# Antibody mutations against a WXG100 family type VII secretion target

The target is a WXG100 family type VII secretion target, its residues written without a prefix: MARTFDELVAMQRAADQAHSRVEELRDEYGPPTRTPWTGPQTDTYESAWRTWRTLAQEVQSAITTHAAEQGTARSQAESDVKKAARHPPAGAEEGGG

Starting antibody Fv, numbered sequentially along each chain (H: heavy, L: light): VH: EVQLVQSGAEVKKPGESLKISCKGSGYTFTKYAIGWVRQMPGKGLEWMGLIYPKDSETEYSPSFQGQVTISADKSITTAYLQWSSLKASDTAMYYCARLSWNYFGPDLSWGQGTLVTVSS VL: DIVMTQTPLSSPVTLGQPASISCRSSQSRNPRLPESFLSWLQQRPGQPPRLLIYELFLRASGVPDRFSGSGAGTDFTLKISRVEAEDVGVYYCMQLGQLPLTFGGGTKVEIK

In silico complex, binder last:
Amino acid sequence: MARTFDELVAMQRAADQAHSRVEELRDEYGPPTRTPWTGPQTDTYESAWRTWRTLAQEVQSAITTHAAEQGTARSQAESDVKKAARHPPAGAEEGGG
Amino acid sequence: EVQLVQSGAEVKKPGESLKISCKGSGYTFTKYAIGWVRQMPGKGLEWMGLIYPKDSETEYSPSFQGQVTISADKSITTAYLQWSSLKASDTAMYYCARLSWNYFGPDLSWGQGTLVTVSS
Amino acid sequence: DIVMTQTPLSSPVTLGQPASISCRSSQSRNPRLPESFLSWLQQRPGQPPRLLIYELFLRASGVPDRFSGSGAGTDFTLKISRVEAEDVGVYYCMQLGQLPLTFGGGTKVEIK
Repeated sequence: MARTFDELVAMQRAADQAHSRVEELRDEYGPPTRTPWTGPQTDTYESAWRTWRTLAQEVQSAITTHAAEQGTARSQAESDVKKAARHPPAGAEEGGG
Repeated sequence: EVQLVQSGAEVKKPGESLKISCKGSGYTFTKYAIGWVRQMPGKGLEWMGLIYPKDSETEYSPSFQGQVTISADKSITTAYLQWSSLKASDTAMYYCARLSWNYFGPDLSWGQGTLVTVSS
Repeated sequence: DIVMTQTPLSSPVTLGQPASISCRSSQSRNPRLPESFLSWLQQRPGQPPRLLIYELFLRASGVPDRFSGSGAGTDFTLKISRVEAEDVGVYYCMQLGQLPLTFGGGTKVEIK
């Protein structure tokens, strides 16, 4: 329900990782309109895509709720979360630097 | 930046031939299919077909099979749409569009359009 | 060919109010292909189309968050949460999962 910014970033990273898997499968299989996908390829892709869809929808919903709770623009909250998700966690990278 | 720049507007008479162009830049031309879309005056978008520039493979919508020729010259990163004999009903705006290699990506980029007017 | 049916044909909307556009695909011969082949295009008056939503619900670069896509199976919806003057234009759904690629008939959004 209520989530911190750091929790949103973690959720976004999970969604991004799932999307990377979808993109890997697309690159591997090529467009289904040129070479029809096999049943197993279709099953694997559909499972990966639906996993990503679920994670993406959850983080999008959580960003909307968080922005409303903070009284901030949703577009800014979404941008901040996505930017932070592309970088390593601060604690893991900084090391007292 | 990805750009698709189409050739300029054409005014033609029925029975004339025509070849319009779509030049791509800012990306690896052979990695993406180029599609052609017709929009008749006041009407919606119609898919005409596409070409894969890498191997020149084409696919045509059934309504346009045999009516037009889609081609590409990868040495100048240009796709073409061609009629051997124009009809008044070919009067329309024609767009080229870049598809992602697998059709799923965010890069459905559009050219600015080429207005073709065919009248007596 | 996959037929994409859009409703309504015209959506006059009071400025600042929501708009909702529906798109329904005909049955695919391969029911396992996911909704990720569904995109929405926006065509402002006098302009080429532009990609608005891809992979069912992802906003293309520069698209404001008042635009959202959703759907399941063969039924899809584009929503504009608060219509602004710059949203006037025609919206098309498009399927990219099967050749020939096909568009919906379009929905004109206009301010009343």

All structures and outcomes here are computed predictions, with no binding measured in an experiment.

## Design 1

How does L:p.Arg32Ile affect the favourability of binding?

Result: It is predicted to go up. In CDR-L1, L:Arg32 touches the target's Thr42 and forms a salt bridge with Asp43. Isoleucine instead lies against Tyr45, Glu46 and Trp49, and nearby loop residues gain contacts. This partly aromatic patch seems to prefer a hydrophobic partner. The variant becomes the working design.

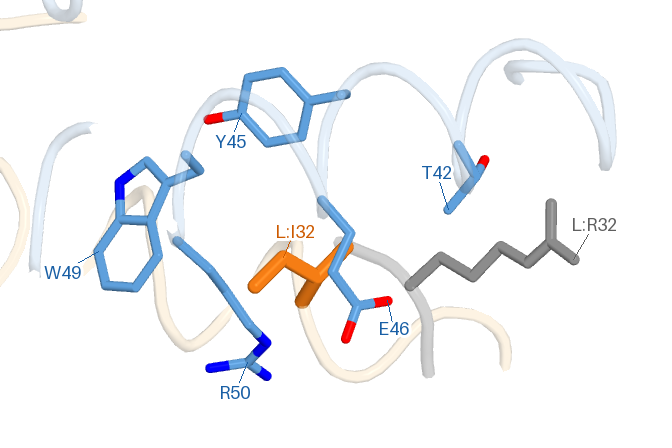
L:p.Arg32Ile near Tyr45, Glu46 and Trp49, with the old binder laid onto the new pose (old side chain gray, new orange, target blue). In every panel, a dashed line is a polar contact in that particular model; some don't hold up in repeat predictions, and the text doesn't count them.

## Design 2

What's the likely effect of combining H:p.Tyr52Glu, L:p.Phe57Ile and L:p.Gly97Leu?

Result: A predicted gain in binding. H:Glu52 in CDR-H2 replaces packing against Arg34 with a salt bridge, while H:Asp55 loses its own. L:Ile57 in CDR-L2 keeps Trp52 and Arg53 but leaves Ala56. L:Leu97 in CDR-L3, like the glycine, only grazes Pro32 and Thr33. This comparison cannot apportion the credit, and all three mutations join the working design.

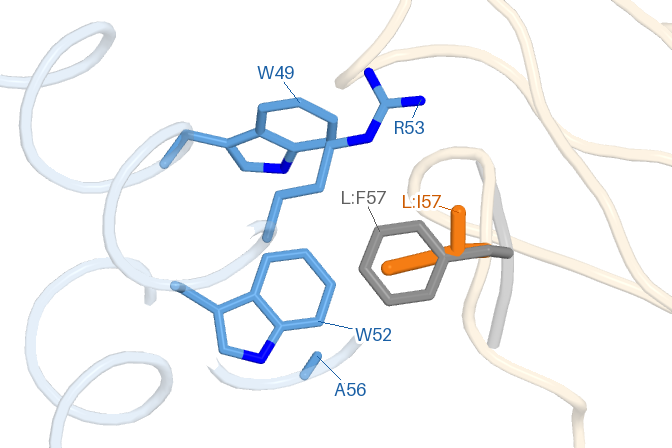
L:p.Phe57Ile beside target Trp52, Arg53 and Ala56.

## Design 3

Does binding drop with H:p.Phe104Ser?

Result: No, predicted binding holds steady. H:Phe104 in CDR-H3 rests against Arg26, which serine hardly reaches. H:Asn102 and L:Ser36 gain interactions with that arginine, perhaps compensating. The working design keeps phenylalanine.

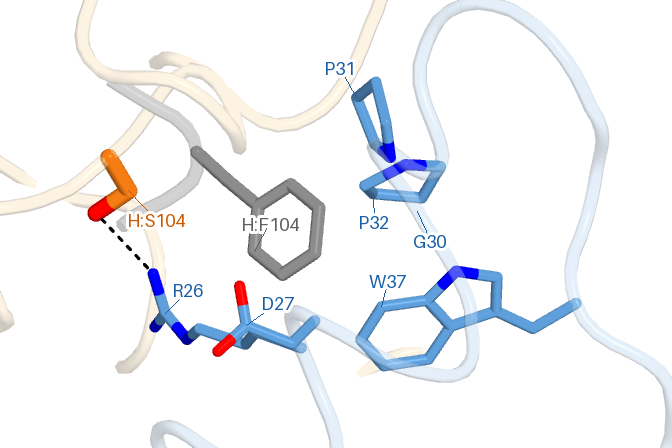
H:p.Phe104Ser near target Arg26, Asp27 and Pro31.

## Design 4

What is the net effect of giving the working design H:p.Glu52Tyr?

Result: No net effect is predicted. The restored tyrosine packs against Arg34, and the salt bridge passes back to H:Asp55. Either arrangement gives the arginine an acidic partner, which may explain the tie. H:Glu52 stays.

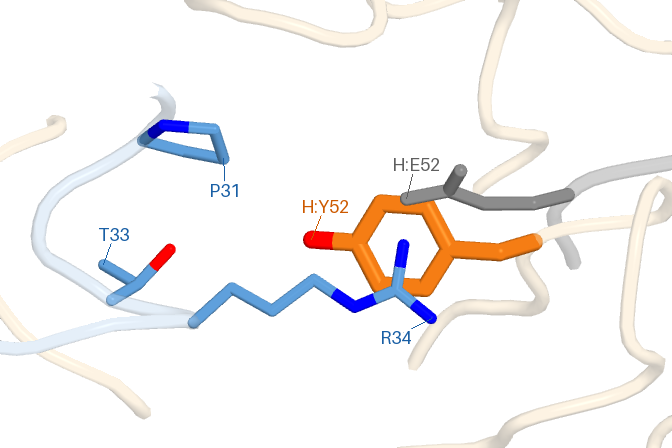
H:p.Glu52Tyr beside target Thr33 and Arg34.

## Design 5

Does binding get worse or better with L:p.Ile57Phe?

Result: Far worse, by prediction. Isoleucine touches Trp52 and Arg53; phenylalanine also reaches Trp49 and Ala56, but neighbouring L:Leu58 loses His19. The ring may be too bulky to let CDR-L2 settle against the helices. This reversal points to L:Ile57, which is retained, as a contributor to the gain in Design 2.

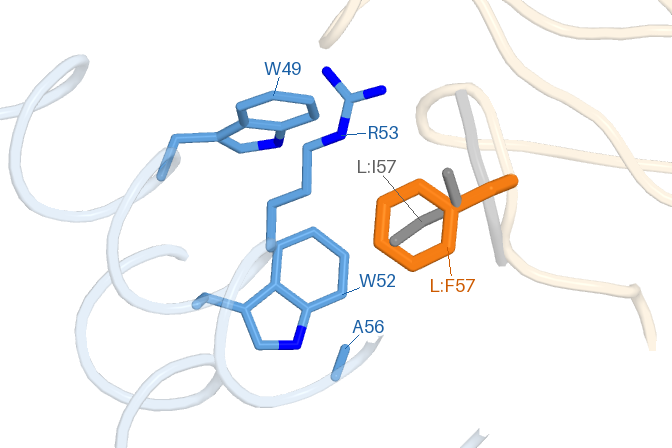
L:p.Ile57Phe among target Trp49, Trp52, Arg53 and Ala56.

## Design 6

Is binding tighter, looser or the same with L:p.Glu35Phe?

Result: Much looser, as modelled. Both side chains meet Trp49 from CDR-L1, but with phenylalanine, L:Ile32 loses Pro32, Trp37 and Tyr45. Replacing a flexible acid with a ring may displace the loop, and it removes negative charge near Arg53. The mutation is dropped.

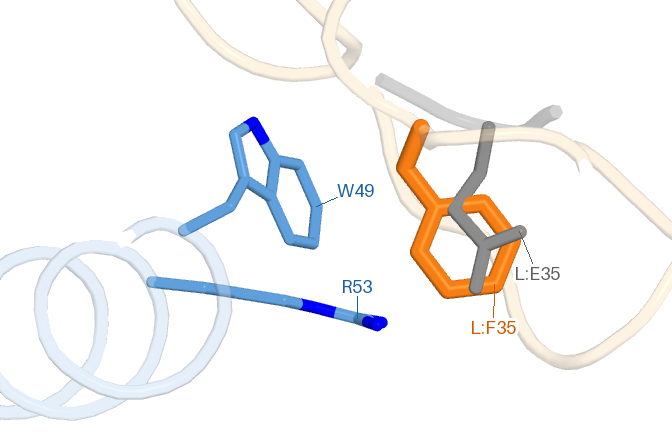
L:p.Glu35Phe beside target Trp49 and Arg53.

## Design 7

How do H:p.Tyr103Gly, L:p.Asn30Arg and L:p.Ile57Phe together affect the favourability of binding?

Result: It is predicted to fall sharply. H:Gly103 gives up a faint contact with Arg26, and L:Arg30, like the asparagine, finds no stable partner. L:Phe57 again spreads onto Trp49 and Ala56 as L:Leu58 leaves His19. Given Design 5, the phenylalanine could account for the loss. None is kept.

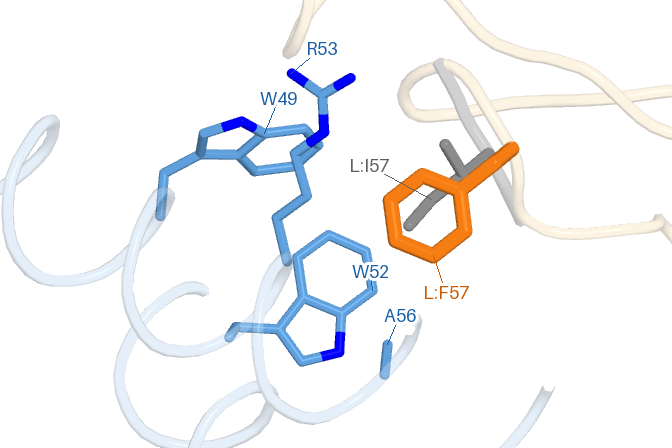
L:p.Ile57Phe near target Trp49, Trp52 and Ala56.

## Design 8

What's the likely effect of L:p.Ile32Leu?

Result: No real change is expected. Isoleucine touches Pro32, Trp37, Thr42 and Tyr45, whereas leucine keeps only Thr42. L:Leu33 shifts from Glu46, Trp49 and Arg50 to Trp37 and Thr42, and L:Asn30 hydrogen-bonds to Thr42. The loop apparently has another, comparable way to pack. L:Ile32 stays.

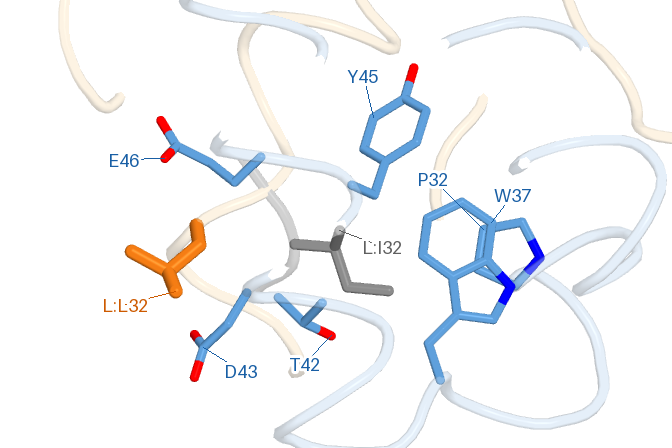
L:p.Ile32Leu among target Pro32, Trp37, Thr42 and Tyr45.

## Design 9

Does binding drop with L:p.Glu55Asn?

Result: Yes, predicted binding drops steeply. L:Glu55 in CDR-L2 hydrogen-bonds to His19 and Trp49 while lying against His19, Arg26 and Trp52. Asparagine bonds to His19 and Arg26 and merely touches Trp49. Being shorter and neutral, it probably fits this pocket beside an arginine less well. Glutamate is retained.

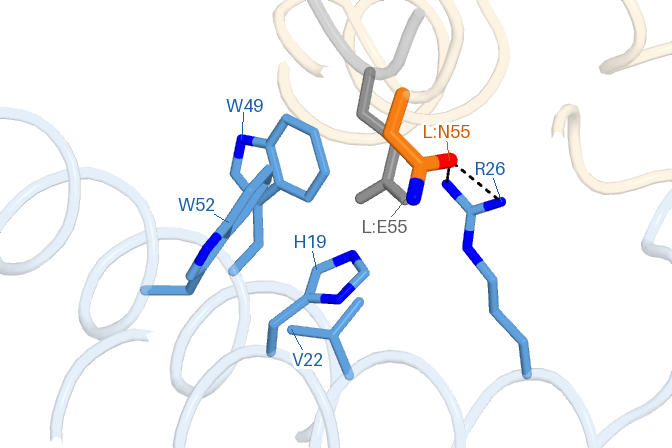
L:p.Glu55Asn among target His19, Arg26, Trp49 and Trp52.

## Design 10

What is the net effect of giving the working design L:p.Glu35Trp?

Result: A large net loss in computed binding. Tryptophan keeps glutamate's contact with Trp49, but L:Ile32 loses Thr42 and L:Leu33 loses Trp49 and Arg50. As in Design 6, an uncharged ring here seems to disturb its neighbours. The mutation is discarded.

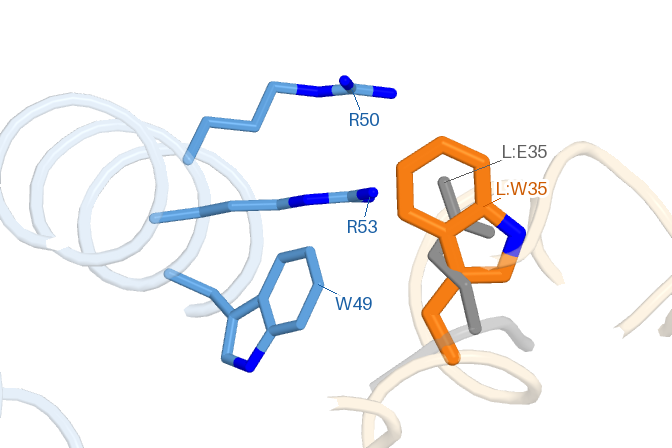
L:p.Glu35Trp beside target Trp49, Arg50 and Arg53.

## Design 11

Does binding get worse or better with L:p.Leu33Pro?

Result: Worse, the prediction suggests. Leucine in CDR-L1 covers Glu46, Trp49 and Arg50, while proline meets Tyr45 and Glu46. Its shorter reach or constrained backbone may suit this helix face less well. The working design keeps leucine.

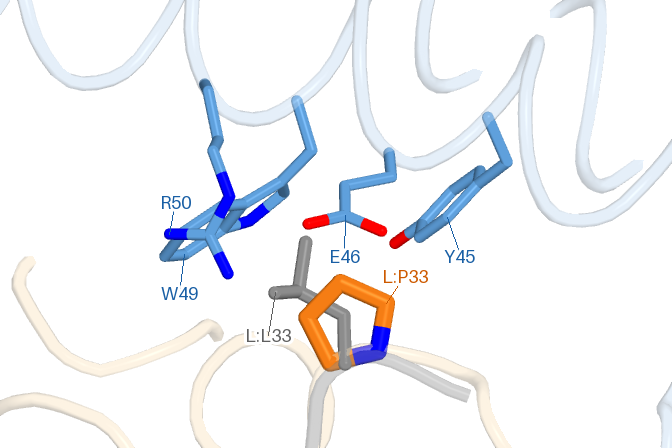
L:p.Leu33Pro near target Tyr45, Glu46, Trp49 and Arg50.

## Design 12

Is binding tighter, looser or the same with H:p.Glu52Tyr, H:p.Trp101Ala and L:p.Asn30Arg?

Result: About the same, as modelled. H:Tyr52 and H:Asp55 engage Arg34 as in Design 4. H:Trp101 in CDR-H3 has no lasting contact to lose, and alanine only brushes Pro31. L:Arg30 adds a hydrogen bond to the Pro32 backbone, with no evident benefit in this combination. None is carried forward.

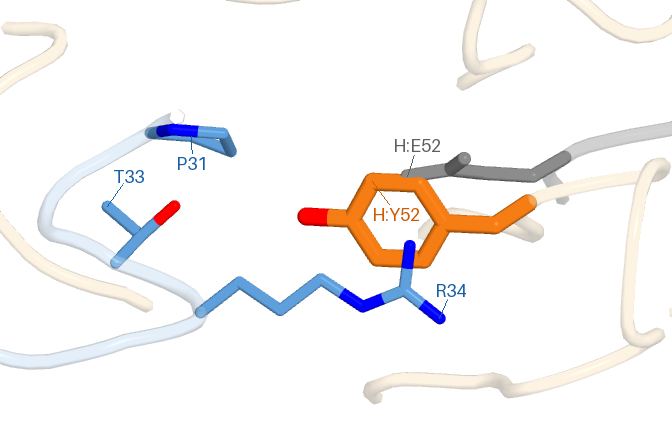
H:p.Glu52Tyr near target Pro31, Thr33 and Arg34.

## Design 13

How does H:p.Asn102Asp affect the favourability of binding?

Result: It is predicted to go down. H:Asn102 in CDR-H3 sits at the edge of Arg26 and Asp27. Aspartate has nearly the same shape but puts a negative charge beside Asp27, so repulsion is a plausible cause. Asparagine stays.

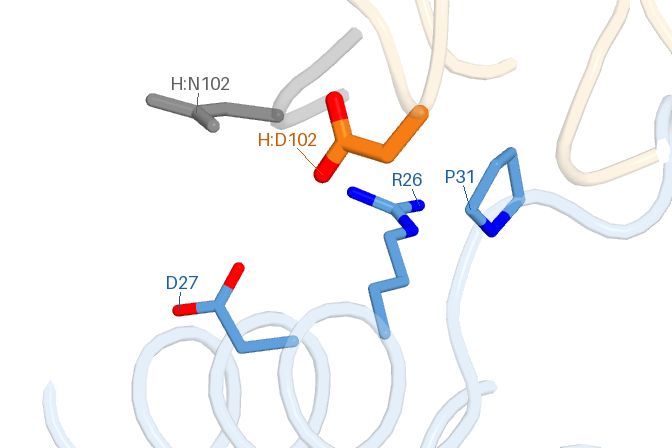
H:p.Asn102Asp near target Arg26 and Asp27, with the old binder laid onto the new pose.

## Design 14

What's the likely effect of combining H:p.Tyr103Gly, L:p.Ile32Leu and L:p.Leu97Phe?

Result: A predicted loss in binding. H:Gly103 no longer skims Arg26, and L:Leu32 holds none of isoleucine's contacts with Pro32, Trp37, Thr42 and Tyr45. L:Phe97, like leucine, scarcely meets Pro32 and Thr33. Since L:Leu32 alone is tolerated, the cost presumably comes from the other mutations or the combination. All are dropped.

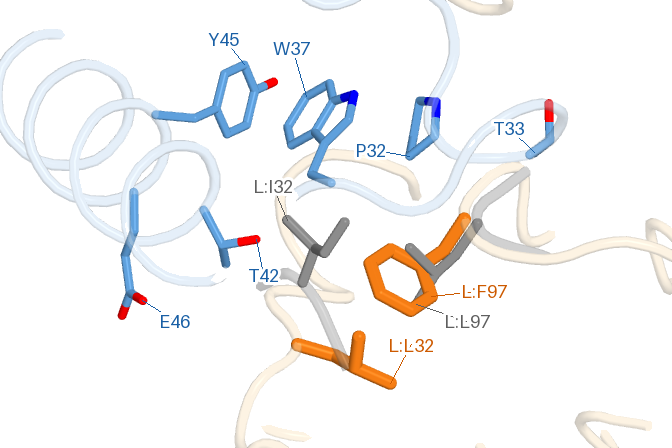
L:p.Ile32Leu and L:p.Leu97Phe near target Pro32, Thr33, Trp37 and Tyr45.

## Design 15

Does binding drop with L:p.Glu35Asp?

Result: Yes, predicted binding drops. Aspartate trades packing against Trp49 for salt bridges with Arg50 and Arg53, while L:Leu33 loses Glu46, Trp49 and Arg50. Exposed salt bridges compete with water and may not repay the lost packing. The loss is milder than with either ring, suggesting that a small acid is a partial substitute. Glutamate stays.

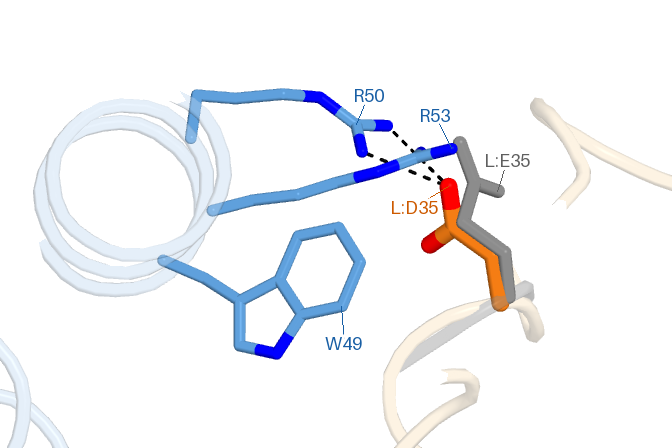
L:p.Glu35Asp beside target Trp49, Arg50 and Arg53.

## Design 16

What is the net effect of giving the working design H:p.Trp101Ala, H:p.Tyr103Gly and L:p.Ile57Phe?

Result: A large net loss in predicted binding. Both heavy-chain positions make marginal contact at most, before and after. L:Phe57 once more adds Trp49 and Ala56, while L:Glu55 and L:Leu58 stop packing against His19. The phenylalanine is the likeliest cause, given its effect alone. None is adopted.

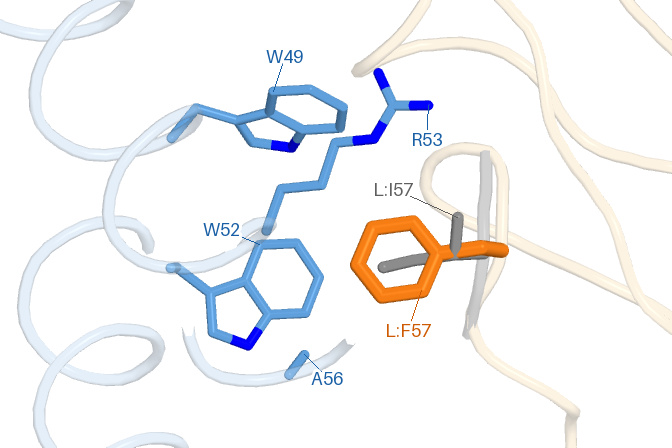
L:p.Ile57Phe beside target Trp49, Trp52, Arg53 and Ala56.

## What does this target want from a binder?

The best overall is Design 2, carrying H:p.Tyr52Glu, L:p.Arg32Ile, L:p.Phe57Ile and L:p.Gly97Leu. Its predicted binding is far better than that of the starting antibody, although the modelled interface is only moderately confident.

Final sequence: VH: EVQLVQSGAEVKKPGESLKISCKGSGYTFTKYAIGWVRQMPGKGLEWMGLIEPKDSETEYSPSFQGQVTISADKSITTAYLQWSSLKASDTAMYYCARLSWNYFGPDLSWGQGTLVTVSS VL: DIVMTQTPLSSPVTLGQPASISCRSSQSRNPILPESFLSWLQQRPGQPPRLLIYELILRASGVPDRFSGSGAGTDFTLKISRVEAEDVGVYYCMQLLQLPLTFGGGTKVEIK

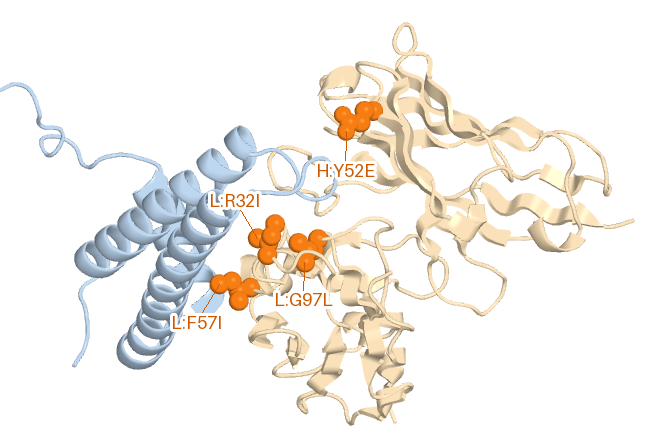
The whole final complex, target pale blue and binder pale orange, with side chains that differ from the start as orange spheres.

The predictions favour an interface carried by CDR-L1 and CDR-L2 over the target's helical Tyr45, Trp49 and Trp52. They prefer aliphatic side chains there: L:Ile32 (or leucine) over arginine, L:Leu33 over proline, and L:Ile57 over phenylalanine. They also favour L:Glu35 against Trp49 and L:Glu55 between His19 and Trp49, apparently for both reach and charge.

The heavy chain looks more tolerant. H:Glu52 and H:Tyr52 serve about equally beside Arg34, and H:Phe104 can give way to serine. The contribution of L:Leu97 is never isolated.

The predictions argue against aromatic rings replacing L:Glu35 or L:Ile57, shortening L:Glu35 or L:Glu55, and an acid replacing H:Asn102 beside the target's Asp27. They favour side chains that let the whole loop pack, even over ones that add contacts or salt bridges of their own.